# Nanobody designs against a DUF2277 domain-containing protein

Target, DUF2277 domain-containing protein: MCRNIKTLFNFEPEATEDEIHASALQFVRKLSGFNKPSQANEAAFDRAVAEVAEAARKLLTSLHTHAPARDREAEAEKAKERSRLRFG

Starting nanobody: QVQLVESGGGLVRPGGSLRLSCAASGSLIGINTLGWYRQAPGKQRELVARITNYDTTEYADSVKGRFTISRDNAKNAVYLQMNSLKPEDTAVYYCNAERRYGNEANYWGQGTQVTVSS

All structures and effects described here come from computation, and none from experiment. Residues are numbered sequentially along each chain, not by an antibody scheme.

## 1. G30M + Y54I + T56Y

The starting nanobody serves as the first running best. Its G30, in CDR1, grazes target H21. In CDR2, Y54 packs against target K36, P37, E42 and D46 and hydrogen-bonds to D46, while T56 rests on Q39 and hydrogen-bonds to E42.

The predicted outcome is a large loss of affinity, with no reliable binding pose. Isoleucine cannot donate a side-chain hydrogen bond to D46, which may contribute, but the three mutations cannot be separated.

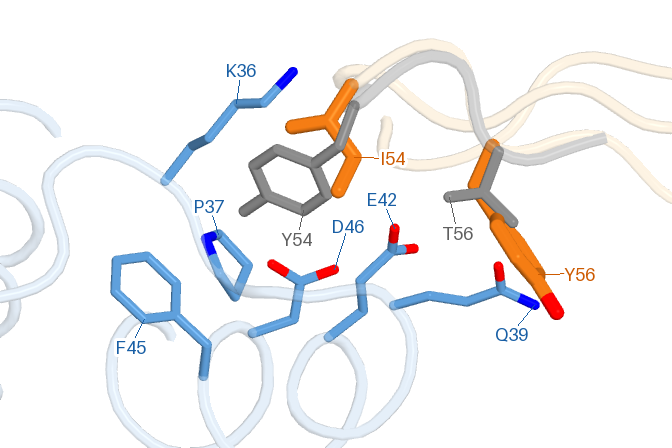
Y54I + T56Y overlaid on the earlier pose near target K36, Q39, E42 and D46, with old side chains gray, new ones orange and target residues blue. Here and below, any dashes link polar atoms that lie close in one sampled model; some don't hold up in repeat predictions, and the text doesn't count them.

## 2. I29L + G30D + Y54R

Binder I29 lies against target D18 and H21, G30 skims H21, and Y54 spans the patch from K36 to D46.

Swapped into the running best, these mutations are predicted to impair binding severely. The model finds no dependable placement. Aspartate may be repelled by target E17 and D18, and flexible arginine may replace an aromatic ring poorly.

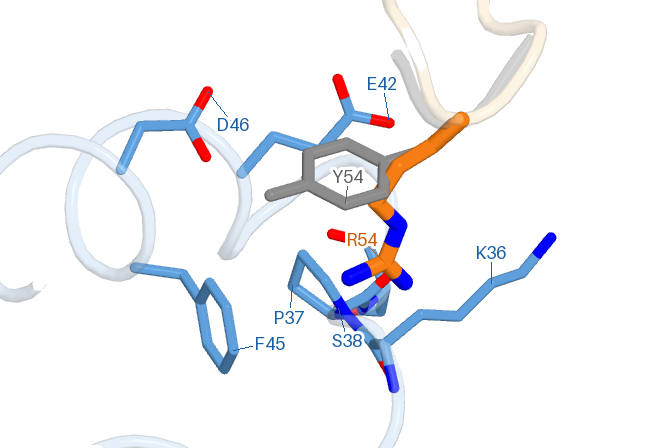
Y54R overlaid on the earlier pose near target K36, P37, E42 and D46.

## 3. T52V + Y54F

In CDR2, T52 hydrogen-bonds to target E42, and Y54 to target D46.

Judged against the running best, this variant's predicted hold is far looser, and its position is uncertain. Both mutations roughly preserve shape while removing a hydroxyl, which suggests that at least one of these carboxylates needs a hydrogen-bond donor.

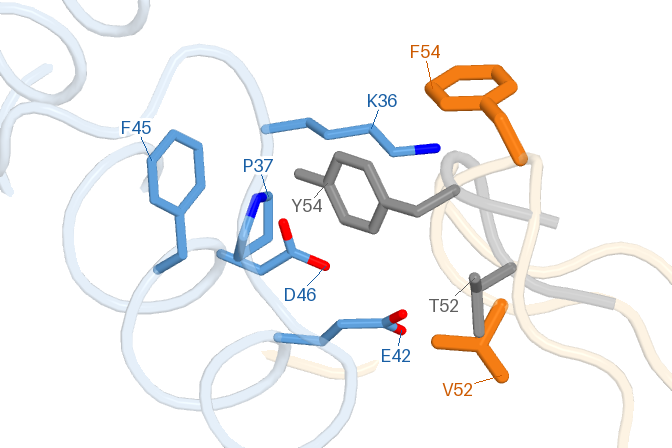
T52V + Y54F overlaid on the earlier pose near target E42 and D46.

## 4. I29F + Y54W + G102M

Binder I29 contacts target D18 and H21, and Y54 contacts K36, P37, E42 and D46. G102, in CDR3, only brushes target A50.

The prediction is a gain of affinity, and this design becomes the running best. F29 keeps both partners. W54 still hydrogen-bonds to D46, packs on K36, P37, E42 and now F45, and adds a backbone hydrogen bond with K36. M102 extends over A50, E51 and E54, while binder N32 loses its hydrogen bond to D46. Broader packing with a donor retained at position 54 plausibly explains the gain, though no single mutation can be credited.

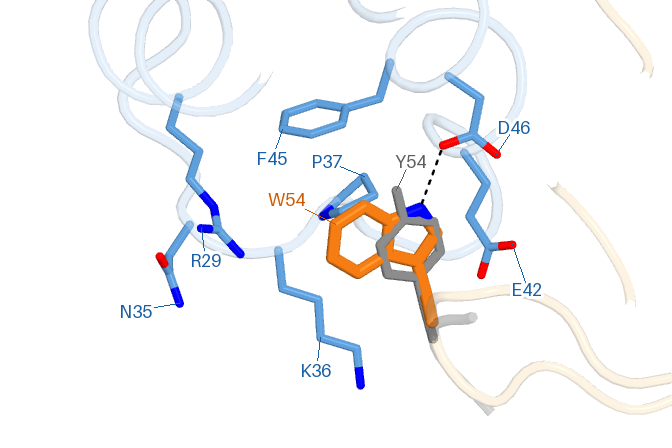
Y54W among target K36, P37, E42, F45 and D46.

## 5. T52D + Y101V

Binder T52 hydrogen-bonds to target E42, and Y101, in CDR3, lies across target D46 and R47.

Introduced into the running best, the pair is expected to weaken binding greatly. No trustworthy pose emerges. Aspartate would set a negative charge against E42, and valine probably covers too little of the helix.

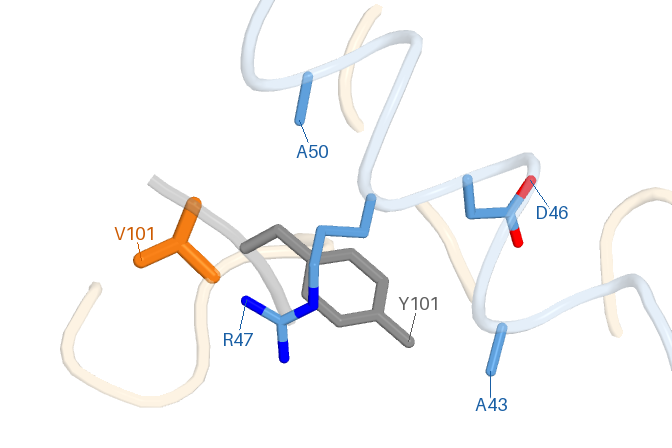
Y101V overlaid on the earlier pose near target A43, D46, R47 and A50.

## 6. F29L + W54Y + T56D

Binder F29 rests on target D18 and H21, and W54 covers K36, P37, E42 and F45 while bonding to D46. T56 touches Q39 and bonds to E42.

Relative to the running best, the modelled grip is much weaker, with no settled orientation. Two side chains shrink, and aspartate replaces a donor beside E42. Lost packing and charge repulsion are both possible causes.

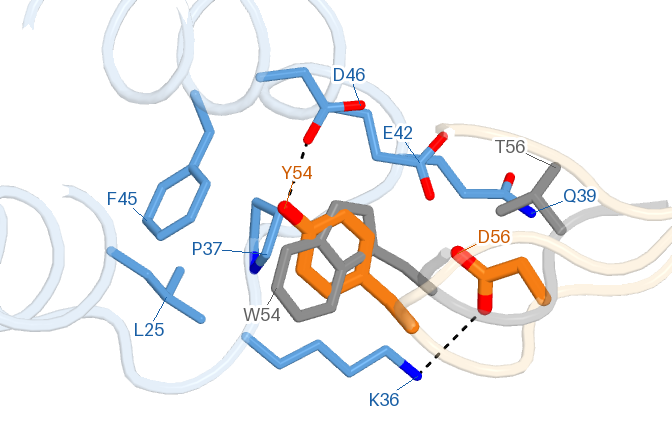
W54Y + T56D beside target K36, Q39, E42, F45 and D46.

## 7. S27R + Y101N + N103G

S27, in CDR1, hydrogen-bonds to target D18. In CDR3, Y101 packs on target D46 and R47, and N103 lightly touches E54.

The predicted result is a loss of affinity. R27 forms a salt bridge with E17, but N101 contacts only A43, G103 has no lasting partner, and binder M102 slips off E54. The new charge pair apparently does not repay the lost CDR3 packing.

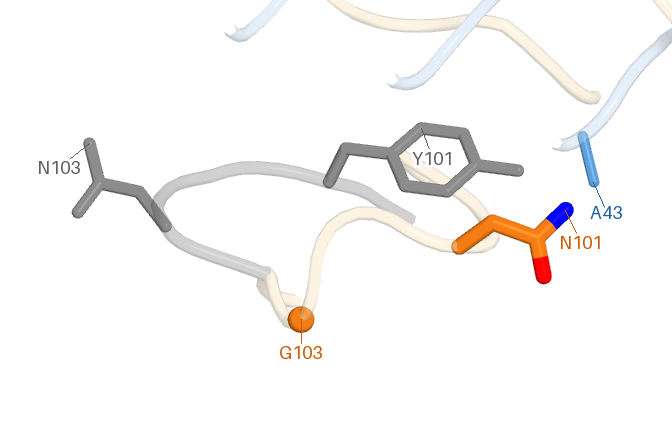
Y101N + N103G near target A43, with the previous binder overlaid on the new pose.

## 8. G30Y + W54R

Binder G30 has marginal contact with target H21, whereas W54 packs broadly and hydrogen-bonds to target K36 and D46.

Placed in the running best, these mutations are computed to damage binding severely. The complex has no reliable geometry. Arginine again appears a poor substitute for the ring despite the acidic neighbours, although tyrosine might also crowd H21.

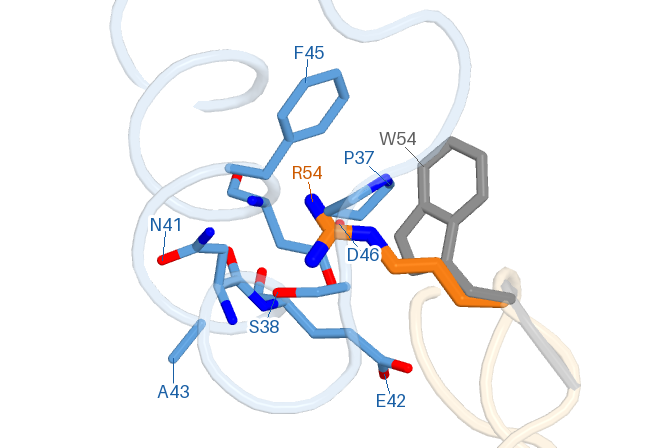
W54R overlaid on the earlier pose near target P37, E42, F45 and D46.

## 9. S27H + G30Q

Binder S27 hydrogen-bonds to target D18, and G30 sits at the edge of H21.

Against the running best, the predicted hold is neither clearly firmer nor looser, and the mutations are not kept. Neither H27 nor Q30 makes a persistent contact. The serine's hydrogen bond therefore seems dispensable, and position 30 can accept a longer side chain.

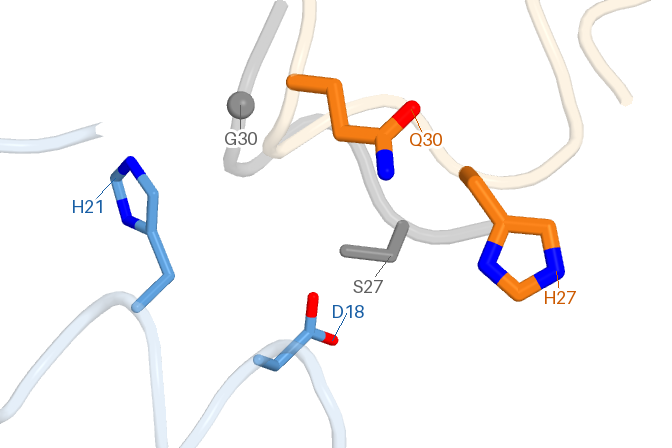
S27H + G30Q near target D18 and H21.

## 10. S27N + T52K + T56Y

Binder S27 bonds to target D18. T52 and T56 both bond to target E42, and T56 also touches Q39.

The expected outcome is a large drop in affinity, without a credible pose. Since position 27 has tolerated a change, the threonines are the likelier cause. Lysine complements E42 in charge, but it and tyrosine may be too long for these sites.

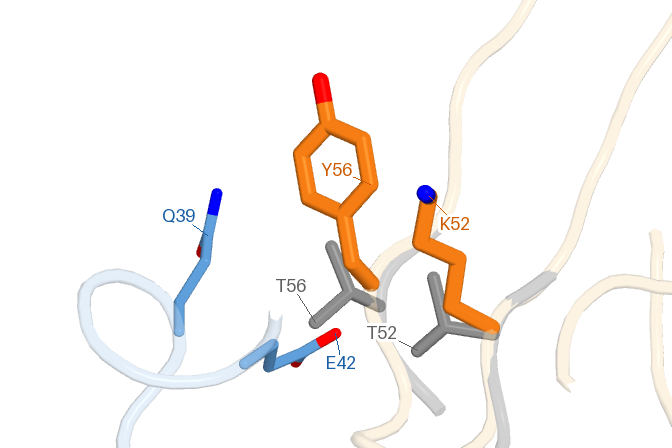
T52K + T56Y overlaid on the earlier pose near target Q39 and E42.

## 11. F29N + G30S + W54F

Binder F29 packs against target D18 and H21, and G30 grazes H21. W54 sits between the target's K36–P37 loop and the helix bearing D46.

Applied to the running best, this set is predicted to reduce binding sharply, leaving the placement unresolved. Asparagine gives up the ring at position 29, and phenylalanine cannot donate a hydrogen bond to D46. Either could be responsible.

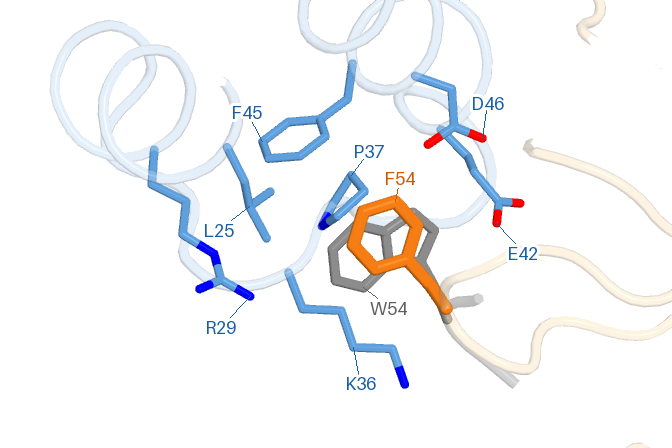
W54F beside target K36, P37, E42, F45 and D46.

## 12. G30V + Y101F

Binder G30 makes only glancing contact with target H21, and Y101 rests on target D46 and R47.

Compared with the running best, the predicted hold is firmer, and both mutations are carried forward. V30 packs on E17 and H21, and F101 adds A43 to the tyrosine's partners. Elsewhere, binder F29 reaches A22 and binder R99 forms a salt bridge with E17. Valine may fill space that glycine left open, and a ring without a hydroxyl may suit the nonpolar A43, but their shares are unknown.

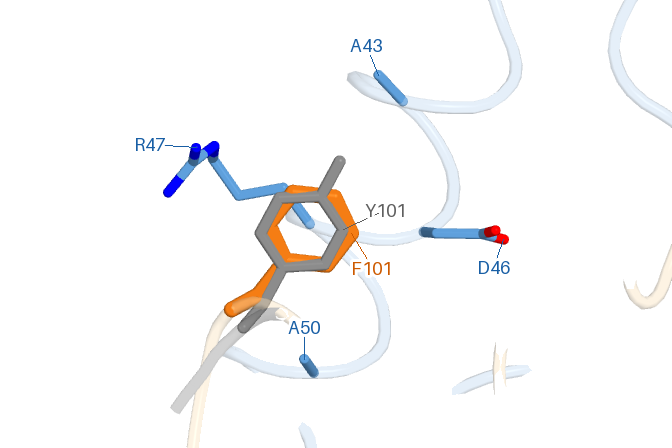
Y101F beside target A43, D46, R47 and A50.

## 13. N32Y + R100L

N32, in CDR1, now only skims target D46, and R100, in CDR3, just reaches target A50.

The computed outcome is a large loss of affinity, with no convincing pose. Such sparse contacts do not explain the result. The bulk of tyrosine or an altered CDR3 shape might be involved.

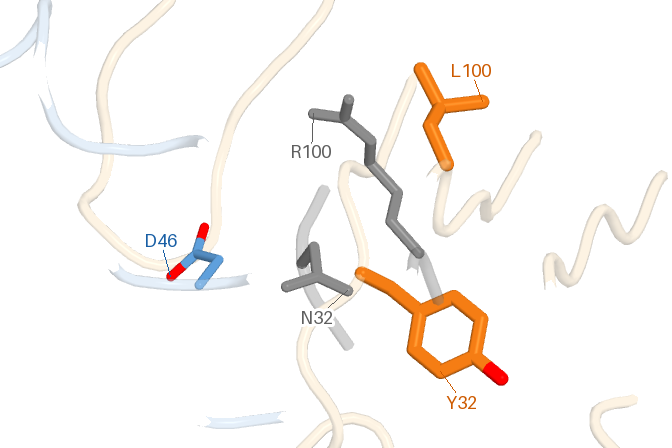
N32Y + R100L near target D46.

## 14. F29L + T52I + W54Y

Binder F29 covers target D18, H21 and A22, and T52 bonds to E42. W54 keeps its earlier partners and, in the running best, also reaches target L25.

Substituted into the running best, these mutations are expected to impair binding greatly. No well-defined complex results. Isoleucine removes a donor to E42, and the other two side chains offer less packing surface, so the costs may accumulate.

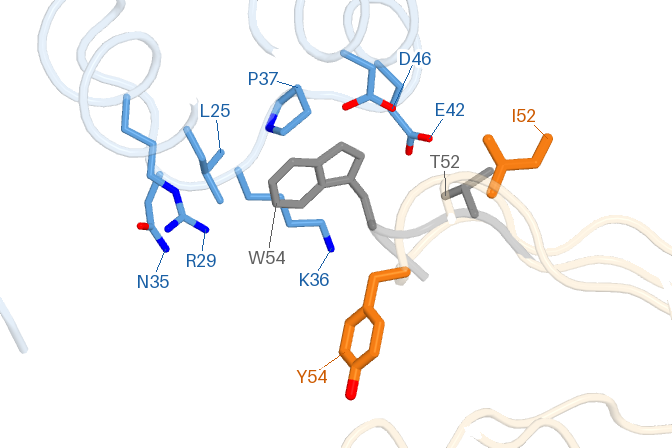
T52I + W54Y overlaid on the earlier pose near target L25, K36, E42 and D46.

## 15. F29I + V30I + R99V

Binder F29 lies on target D18, H21 and A22, and V30 on E17 and H21. R99, in CDR3, pairs with E17.

Set beside the running best, the variant has a far looser predicted hold. I29 and V99 make no stable contact, and I30 keeps only H21. Losing both packing and the salt bridge probably releases this target helix.

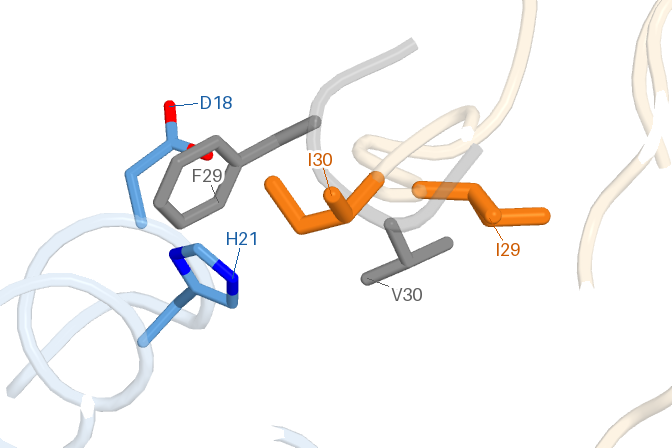
F29I + V30I near target D18 and H21, with the previous binder overlaid on the new pose.

## 16. F29V + R99Y + F101M

Binder F29 contacts target D18, H21 and A22, R99 forms the salt bridge with E17, and F101 covers A43, D46 and R47.

The prediction is a steep fall in affinity. V29 retains only H21, Y99 grazes A50, M101 shifts to A50, and binder V30 leaves E17. The results suggest that hydrophobicity alone cannot stand in for two rings and a charge pair.

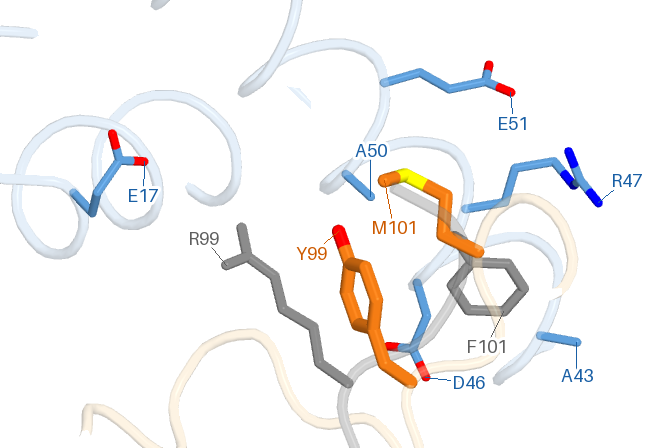
R99Y + F101M near target E17, A43, D46, R47 and A50.

## 17. S27K + N32E + W54Y

Binder S27 bonds to target D18, N32 brushes D46, and W54 packs on L25, K36, P37, E42 and F45.

Built into the running best, the combination is predicted to weaken binding greatly. Y54 preserves both hydrogen bonds and most of the packing but misses L25. K27 finds no regular partner, E32 presses against D46, and binder F29 trades all three of its partners for E17. Repulsion between E32 and D46 and the displacement of F29 may matter as much as the smaller ring.

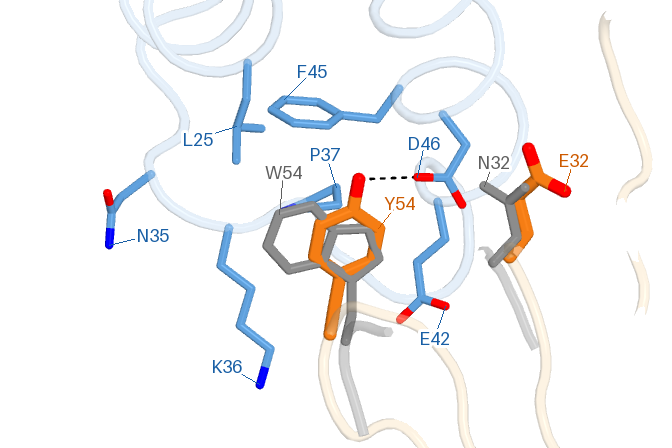
N32E + W54Y beside target L25, K36, F45 and D46.

## 18. F29L + F101Y

Binder F29 packs on target D18, H21 and A22, and F101 on target A43, D46 and R47.

Judged against the running best, the modelled hold is much looser. L29 keeps D18 and makes a backbone hydrogen bond with H21, but no longer packs on H21 or A22. Y101 loses A43. Both changes are conservative, so close fit seems important at one or both sites.

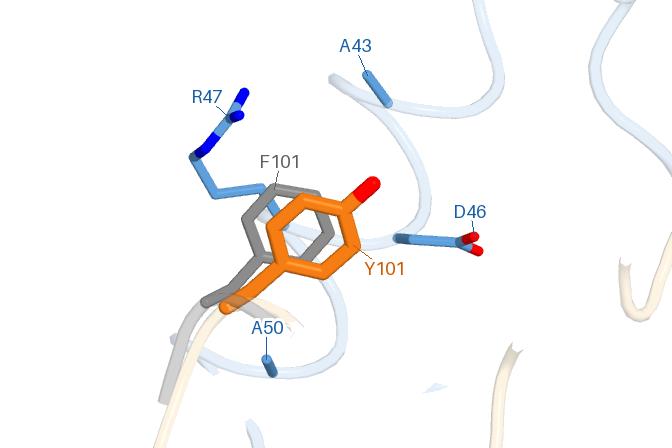
F101Y beside target A43, D46, R47 and A50.

## Final design

Design 12 is the best overall, carrying I29F + G30V + Y54W + Y101F + G102M. It is predicted to bind far better than the starting nanobody, with moderate confidence in the modelled interface.

Final sequence: QVQLVESGGGLVRPGGSLRLSCAASGSLFVINTLGWYRQAPGKQRELVARITNWDTTEYADSVKGRFTISRDNAKNAVYLQMNSLKPEDTAVYYCNAERRFMNEANYWGQGTQVTVSS

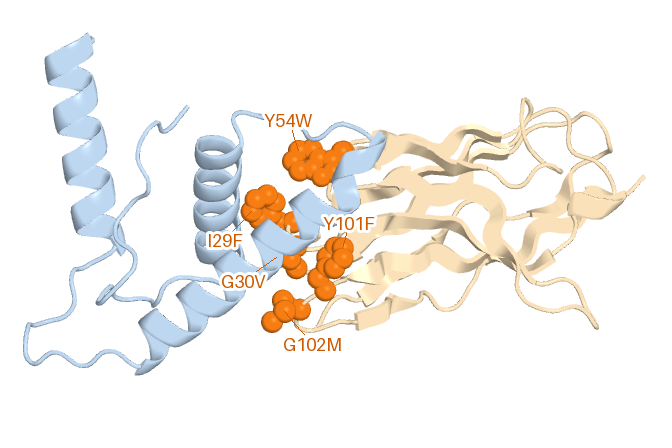
The final complex, with the target pale blue, the binder pale orange and side chains that differ from the start as orange spheres.

## What the predictions favor

The predictions favor three aromatic anchors on the binder: F29 against target D18, H21 and A22; W54 between the K36–P37 loop and the helices, where it also bonds to D46; and F101 over A43, D46 and R47. The best design supports these with a compact nonpolar V30 at target H21 and a long M102 across target A50, E51 and E54.

The target's acidic residues appear best met by short hydroxyl donors at binder positions 52 and 56 for E42, and by binder R99 for E17. Binder N103 also hydrogen-bonds to E54 in the final model, while the bond from S27 to D18 seems optional.

Because the mutations always come in groups, these assignments remain inferences. The predictions argue against shrinking the aromatic anchors, placing acidic side chains beside target E42 or D46, and replacing the two threonines with nonpolar or bulky residues, even where the new charge looks complementary.